# Nanobody mutants against a Bacillales DUF2785 domain-containing protein

Target, a DUF2785 domain-containing protein from Bacillales: MGTSKRKLSSDIKKILKQKPITQLNETAPELSKKILNPNHLSSSFDTEDTINESIKIITKHFITISSNGFKGKTKKELASDSITQQEFIEMILDQIENQAYINSEILEKSLKIVMCKFLEIEEFDVYSFAHHLFYEIIYQVLLGDLNDNIKDVFEDFNYDLIKKMVKNLTDQIMNDSVYEKVNLFIDRKLYLKDVLIHISKQTSNASFGEF

Starting nanobody, numbered sequentially along the chain: QVQLVESGGGLVQPGGSLRLSCAASGFSGRSFSFYAMGWFRQAPGQGLEAVAAISASGGNTYYADSVKGRFTISRDNSKNTLYLQMNSLRAEDTAVYYCAAAPIPYATSPNFFRYWGQGTLVTVSS

Here is the predicted structure of the unmutated complex.
Amino acid sequence: MGTSKRKLSSDIKKILKQKPITQLNETAPELSKKILNPNHLSSSFDTEDTINESIKIITKHFITISSNGFKGKTKKELASDSITQQEFIEMILDQIENQAYINSEILEKSLKIVMCKFLEIEEFDVYSFAHHLFYEIIYQVLLGDLNDNIKDVFEDFNYDLIKKMVKNLTDQIMNDSVYEKVNLFIDRKLYLKDVLIHISKQTSNASFGEF
Amino acid sequence: QVQLVESGGGLVQPGGSLRLSCAASGFSGRSFSFYAMGWFRQAPGQGLEAVAAISASGGNTYYADSVKGRFTISRDNSKNTLYLQMNSLRAEDTAVYYCAAAPIPYATSPNFFRYWGQGTLVTVSS
Repeated sequence: MGTSKRKLSSDIKKILKQKPITQLNETAPELSKKILNPNHLSSSFDTEDTINESIKIITKHFITISSNGFKGKTKKELASDSITQQEFIEMILDQIENQAYINSEILEKSLKIVMCKFLEIEEFDVYSFAHHLFYEIIYQVLLGDLNDNIKDVFEDFNYDLIKKMVKNLTDQIMNDSVYEKVNLFIDRKLYLKDVLIHISKQTSNASFGEF
Repeated sequence: QVQLVESGGGLVQPGGSLRLSCAASGFSGRSFSFYAMGWFRQAPGQGLEAVAAISASGGNTYYADSVKGRFTISRDNSKNTLYLQMNSLRAEDTAVYYCAAAPIPYATSPNFFRYWGQGTLVTVSS
């Protein structure tokens, strides 16, 4: 773990240093391919069973809250009440942990973020939830490996700028063809590993965009 | 209930400009910013064509080859509004233009768009 993370960080810095800051976008495909390798993606997404069980449990609770509310509050009221919102989300995460065990910190963080977004979205749709979840996991992986390494190589970058750059990067990788395969995964017509391999292939189109 | 209402269509001469607007309502809080947005068009006797799309954050855009350099998509998440600036209009741009929203961070295919406006007619004619 520590040795593999240090080697990845070193490799990322070597790639970043290949081009001047004005040509940083030329490094984006190689950086993305290095970070979004099969092993790193598999560990970040946890297991197929954990993803499927998480989505199943979340779907049940979001359908229930739409008609029954939670602790005397409607879904809309929950979106603006951070204490009750946190209680709702932590209850769901506790249920997932009891049934499927979440080993990935990135998955747990991404589930929290996407559930918060879906409290503000009027209608719950499992495909839309899965699309946002896969996007958020890829975003968190890229951000986690790029933030410190970009700052170490280029002195003028701050966290807010890097977040914007990584969102642009993620938008280019997570394209329509990826979301079509996520739909097939949700429909039990495609294995998780096949979706992750396809995501890794989309890194050839990666760009930080304009920054 | 989410609703999308287009405006700004009309009759314009070739080489002219129009600005389409799409007012979104029924989005709670900041949820408009969670949706990718797009402009689609359908000319008489033709299928639906993706014209332009913009990511939920506004940071990434897509344009059909036929409109690149002439059209600009933008959004104002504080006003729940999507725009299409259409310059150097041509007769082949004549179509009904639809605003659409997808509950996904970035999409260009109509299959991902859940909410659709009623359309606004753009006619480019001498």

All structures and binding effects are computed predictions, not measurements.

(1) Thr108Phe, in the binder's CDR3 loop, greatly worsens predicted affinity. Thr108 hydrogen-bonds to target Asp176 through both its side chain and its backbone, whereas the mutant cannot be placed reliably on the target. Phenylalanine has no hydroxyl to offer, and its bulky ring probably sits poorly beside a carboxylate. The starting nanobody remains the best design so far.

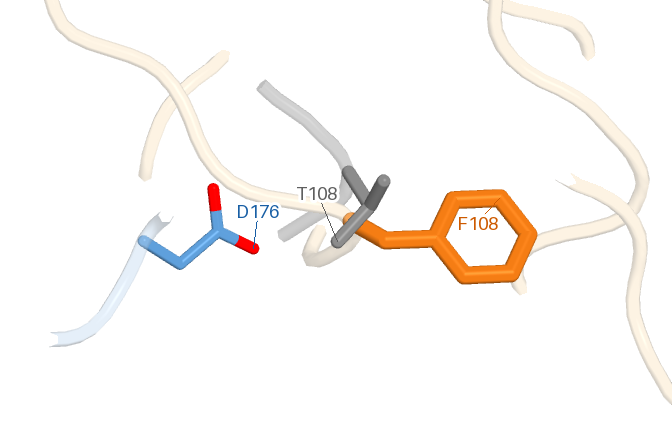
Thr108Phe overlaid on the earlier pose beside target Asp176, with the old side chain gray, the new one orange and the target residue blue. Dashes in these pictures mark polar contacts in a single prediction; the text counts only contacts that most of the models share.

(2) For Pro105Gly, also in CDR3, the model expects binding to fall sharply. The proline ring rests against the target's helical residues His132 and Tyr135, and no dependable complex emerges with glycine. Losing both the ring's surface and its restraint on the backbone is a plausible cause. Pro105 stays.

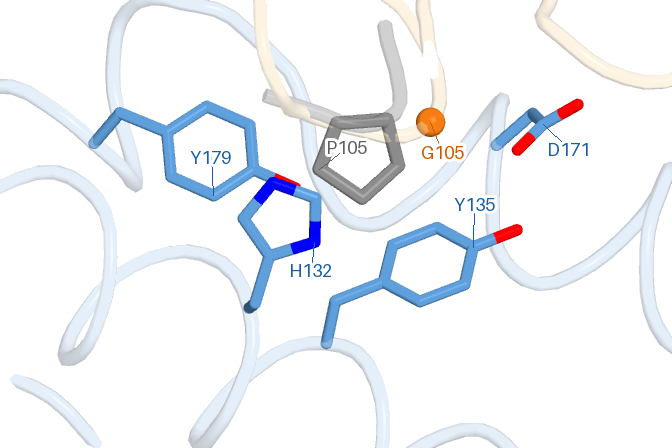
Pro105Gly with target His132, Tyr135, Asp171 and Tyr179.

(3) The CDR2 mutant Ser55Ile is predicted to associate far less readily than the best design so far. Ser55 hydrogen-bonds to target Asp171, while the mutant's binding geometry is uncertain. Isoleucine cannot replace that bond and may crowd the charged group with hydrocarbon. The mutation is dropped.

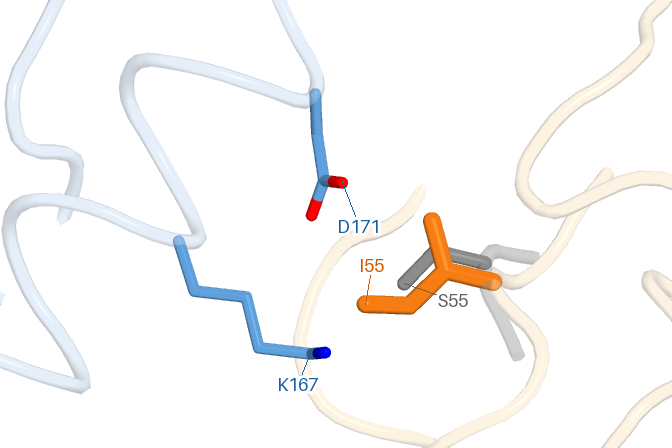
Ser55Ile with target Lys167 and Asp171.

(4) The Pro105Glu mutant's computed affinity decreases steeply. Proline's contacts with target His132 and Tyr135 give way to an unresolved interface. A flexible, charged side chain probably suits this aromatic patch poorly, and nearby target Asp171 may repel it. Proline is retained.

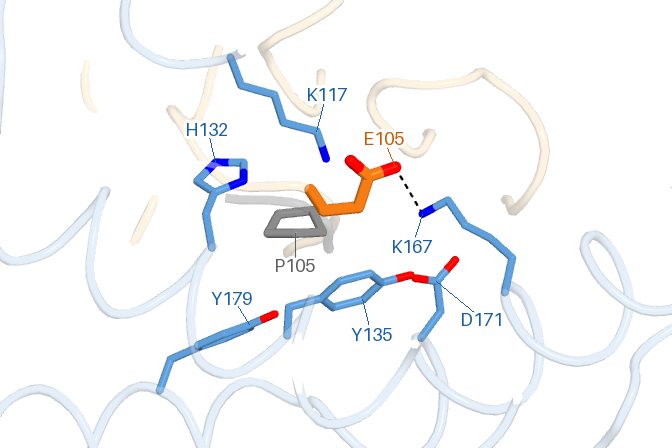
Pro105Glu with target Lys117, His132, Tyr135, Lys167, Asp171 and Tyr179.

(5) Ala107Arg, in CDR3, is expected to weaken binding. Alanine only grazes target Asp176, whereas arginine forms a salt bridge with it and lies against both it and target Tyr179. Neighboring contacts shift too: binder Ile104 trades target Tyr179 for Ser128, and binder Pro105 gains Tyr179, while binder Pro103 and Asn60 lose their packing against target Ser128 and Asn168, respectively. The rearrangement may cost more than the salt bridge returns. Ala107 stays.

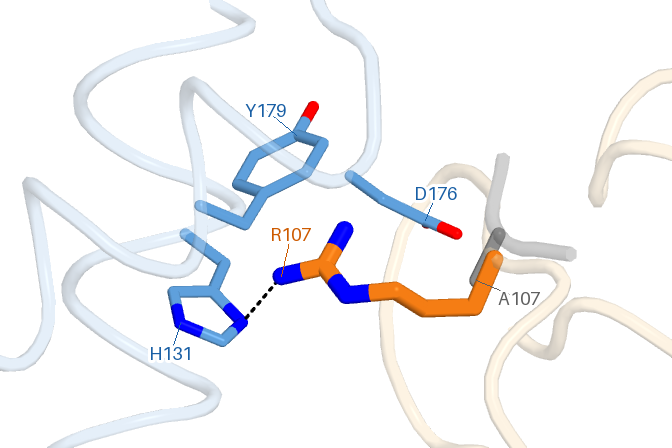
Ala107Arg with target His131, Asp176 and Tyr179.

(6) For Ser57Arg, in CDR2, the predicted effect on binding is strongly unfavorable. Ser57 makes marginal contact with target Asp171, and the mutant has no well-defined bound position. Although arginine could in principle pair with the aspartate, it may be too large for this site. It is not adopted.

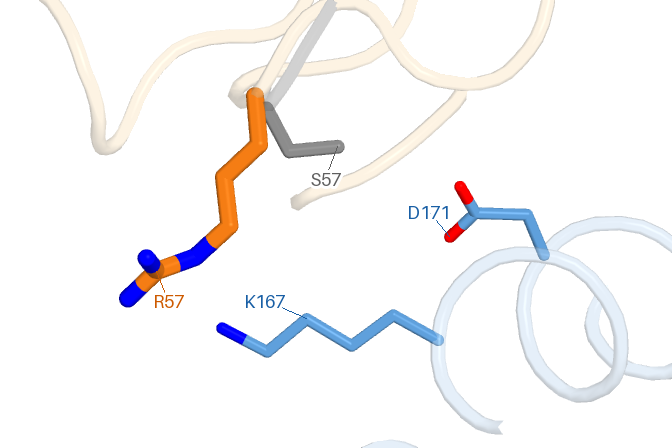
Ser57Arg overlaid on the earlier pose, with target Lys167 and Asp171.

(7) Pro105Ile greatly worsens modelled affinity. No convincing arrangement replaces proline's fit against target His132 and Tyr135. Isoleucine is also nonpolar, which suggests that the ring's shape or backbone constraint matters beyond hydrophobicity. The mutant is discarded.

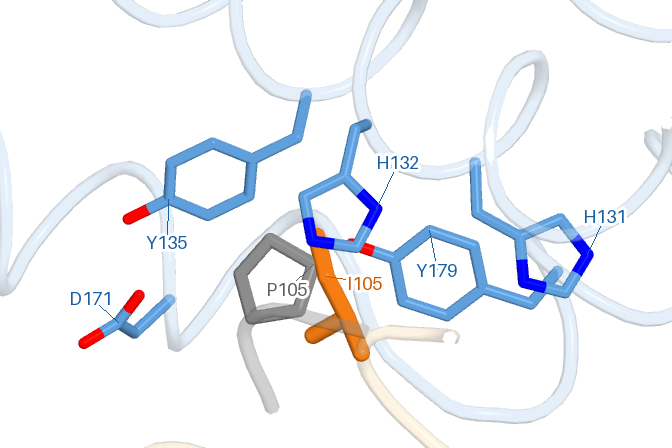
Pro105Ile with target His131, His132, Tyr135, Asp171 and Tyr179.

(8) For Ile104Lys, in CDR3, the model expects a large fall in binding. Ile104 sits against the rings of target His131 and Tyr179, and the mutant's contacts cannot be assigned with confidence. Lysine would probably bring a poorly hydrated charge into a site suited to compact hydrocarbon. The mutation is set aside.

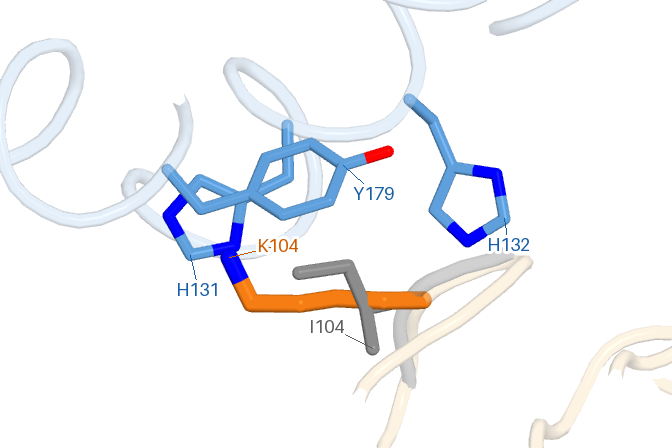
Ile104Lys overlaid on the earlier pose, with target His131, His132 and Tyr179.

(9) The CDR3 mutant Phe112Gly is predicted to associate much less readily than the best design so far. Phe112 spans target His131, Asp176, Tyr179 and Glu180. Glycine has no side chain to cover this surface, which may explain why the mutant yields no reliable complex. It is not carried forward.

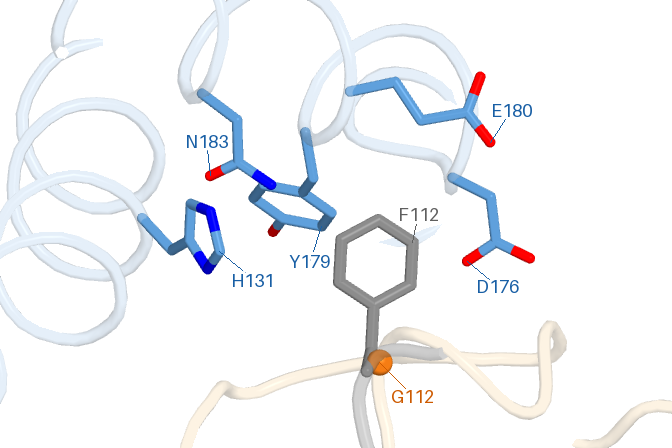
Phe112Gly overlaid on the earlier pose, with target His131, Asp176, Tyr179, Glu180 and Asn183.

(10) The predicted affinity of the CDR1 mutant Phe34Asn decreases. Phenylalanine lies across target Lys117, Glu120 and Ile121, whereas asparagine reaches only Lys117 and Ile121. Binder Arg30 also loses its backbone hydrogen bond to Glu120, and binder Asn60 and Tyr106 lose packing against target Asn168 and Asp171, respectively, although binder Ile104 gains target Ser128. The small polar amide probably supports this patch less well than the ring. Phe34 stays.

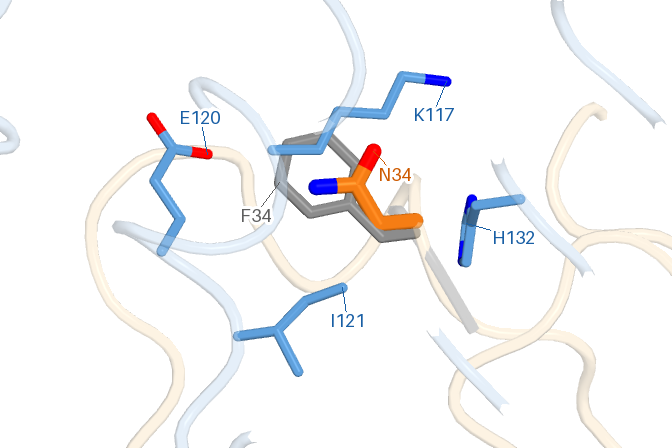
Phe34Asn with target Lys117, Glu120, Ile121 and His132.

(11) Phe112Tyr is expected to improve binding. Phenylalanine's packing against target His131, Asp176, Tyr179 and Glu180 is replaced by a hydrogen bond to Glu180. Elsewhere, binder Ile104 gains contact with target Ser128, binder Arg114 loses its hydrogen bond to that serine, and binder Tyr106 leaves target Asp171. Together with the glycine result, this suggests that the site suits a large ring, particularly one whose hydroxyl can engage polar neighbors. This mutant becomes the best design so far.

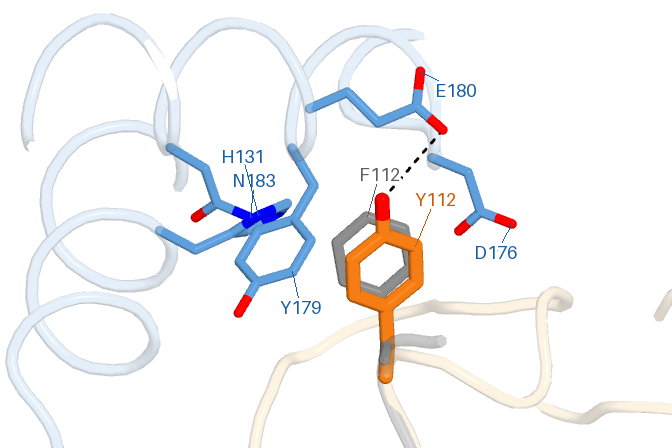
Phe112Tyr with target His131, Asp176, Tyr179, Glu180 and Asn183.

(12) For Arg114Phe, in CDR3, the computed verdict on binding is strongly unfavorable. In the Tyr112 design, Arg114 forms salt bridges with Glu123 and Asp125 on a target loop. The mutant has no clear docking position, probably because a neutral ring cannot complement those acidic residues. Arg114 is kept.

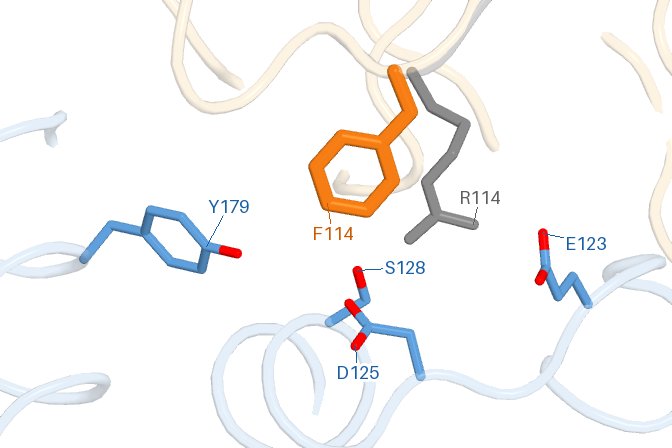
Arg114Phe overlaid on the earlier pose, with target Glu123, Asp125, Ser128 and Tyr179.

(13) Pro105Leu severely worsens predicted affinity. Proline still meets target His132 and Tyr135 in the best design so far, but leucine leaves the complex poorly defined. Glycine, glutamate, isoleucine and leucine differ widely, yet all lack the ring that closes onto the backbone, making its loss the likeliest shared cause. Pro105 remains.

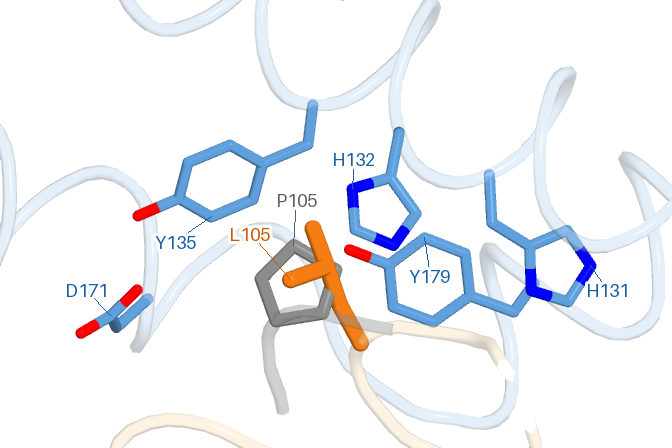
Pro105Leu with target His131, His132, Tyr135, Asp171 and Tyr179.

(14) For Gly26Asn, in CDR1, the model expects binding to fall steeply. Gly26 scarcely reaches target Glu122, yet the mutant cannot be positioned with confidence. The contacts do not explain this result, though glycine may permit a backbone shape that the loop needs. Glycine is retained.

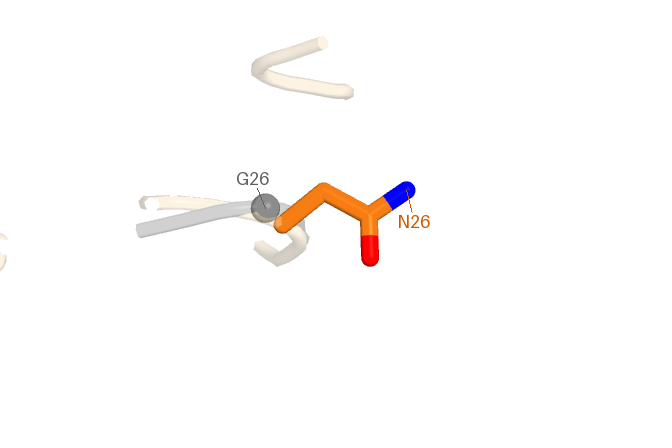
Gly26Asn, with no target residue close enough to be drawn.

(15) The Phe34Met mutant is predicted to associate far less readily than the best design so far. The ring's contacts with target Lys117, Glu120 and Ile121 have no trustworthy counterpart in the mutant. Since neither methionine nor asparagine substitutes well, a flat, rigid aromatic surface appears to matter here. Phe34 is kept.

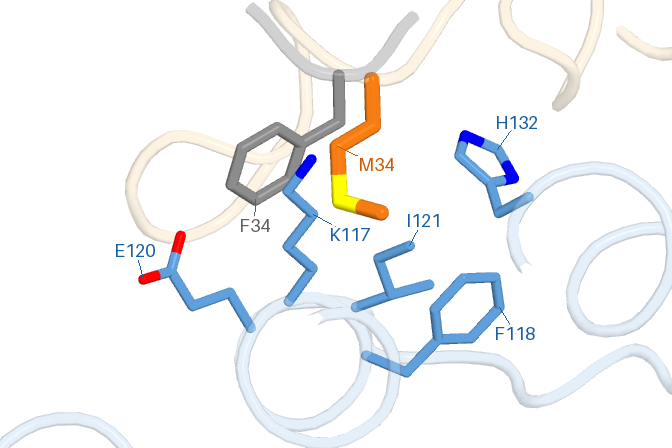
Phe34Met with target Lys117, Phe118, Glu120, Ile121 and His132.

(16) The computed affinity of the CDR1 mutant Arg30Asn increases. Asparagine keeps the backbone hydrogen bond to target Glu120 but gives up arginine's salt bridge to it. Binder Pro105 gains contact with target His131 and Tyr179, and binder Tyr112 gains a hydrogen bond to target Asn183. Meanwhile, binder Asn60 and Ile104 lose packing against target Gln172 and Tyr179, respectively, and binder Thr108 loses its backbone hydrogen bond to target Asp176. The salt bridge appears dispensable, and the benefit may come from the wider resettling of the interface. Arg30Asn joins Phe112Tyr in the best design so far.

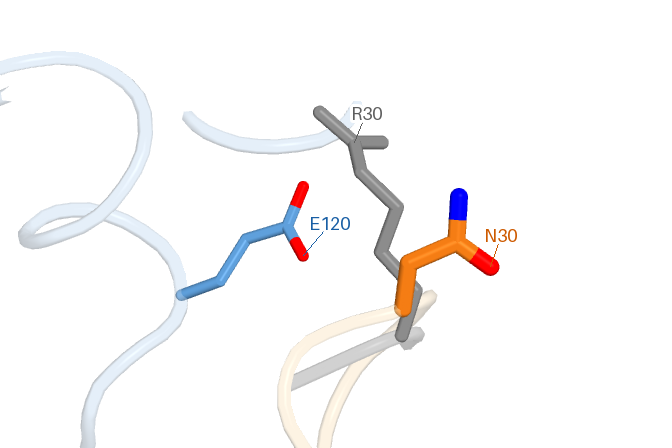
Arg30Asn with target Glu120.

(17) Ile104Val is expected to improve binding. Valine touches target Ser128 and His131 just as isoleucine does, so the contacts alone do not account for the gain. Unlike lysine, it preserves a branched nonpolar side chain, and having one carbon fewer than isoleucine may ease the fit. The mutation is kept.

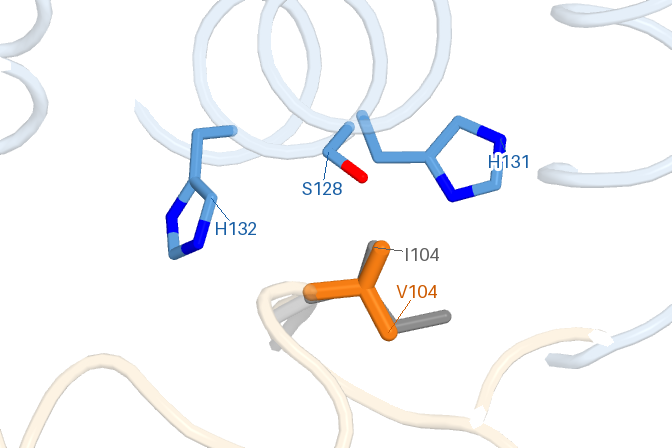
Ile104Val with target Ser128, His131 and His132.

The best design overall is Arg30Asn/Ile104Val/Phe112Tyr. It has a confidently modelled interface and is predicted to bind far better than the starting nanobody.

Final sequence: QVQLVESGGGLVQPGGSLRLSCAASGFSGNSFSFYAMGWFRQAPGQGLEAVAAISASGGNTYYADSVKGRFTISRDNSKNTLYLQMNSLRAEDTAVYYCAAAPVPYATSPNYFRYWGQGTLVTVSS

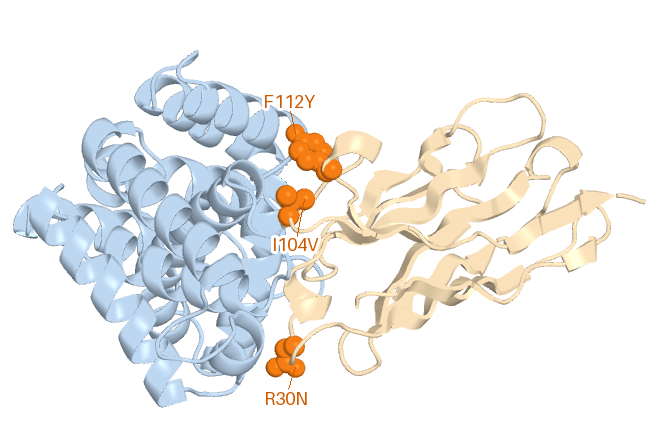
The whole final complex, with the target pale blue, the binder pale orange and the Arg30Asn/Ile104Val/Phe112Tyr side chains as orange spheres.

Against this target, the predictions favor closely fitted nonpolar side chains surrounded by polar partners for its acidic residues. In CDR3, they favor proline at 105 against target His131, His132, Tyr135 and Tyr179, and a compact valine at 104 against target Ser128 and His131. Tyrosine is preferred at binder position 112, where in the final model it contacts target His131 and hydrogen-bonds to target Asn183. In CDR1, phenylalanine at 34 covers target Lys117, Glu120 and Ile121, while position 30 bonds to Glu120 through its backbone and does better with asparagine than arginine.

The favored polar contacts use small hydroxyl side chains, with binder Ser55 and Ser57 facing target Asp171 and binder Thr108 facing target Asp176, plus binder Arg114 paired with target Glu123. The predictions disfavor replacing Pro105 or Gly26, removing the aromatic ring at 34 or 112, putting lysine at 104, adding bulk at 55, 57 or 108, and exchanging the charge at 114 for a nonpolar ring. They also argue against adding arginine simply because an acidic target residue is close, since it lowers expected binding at both 57 and 107.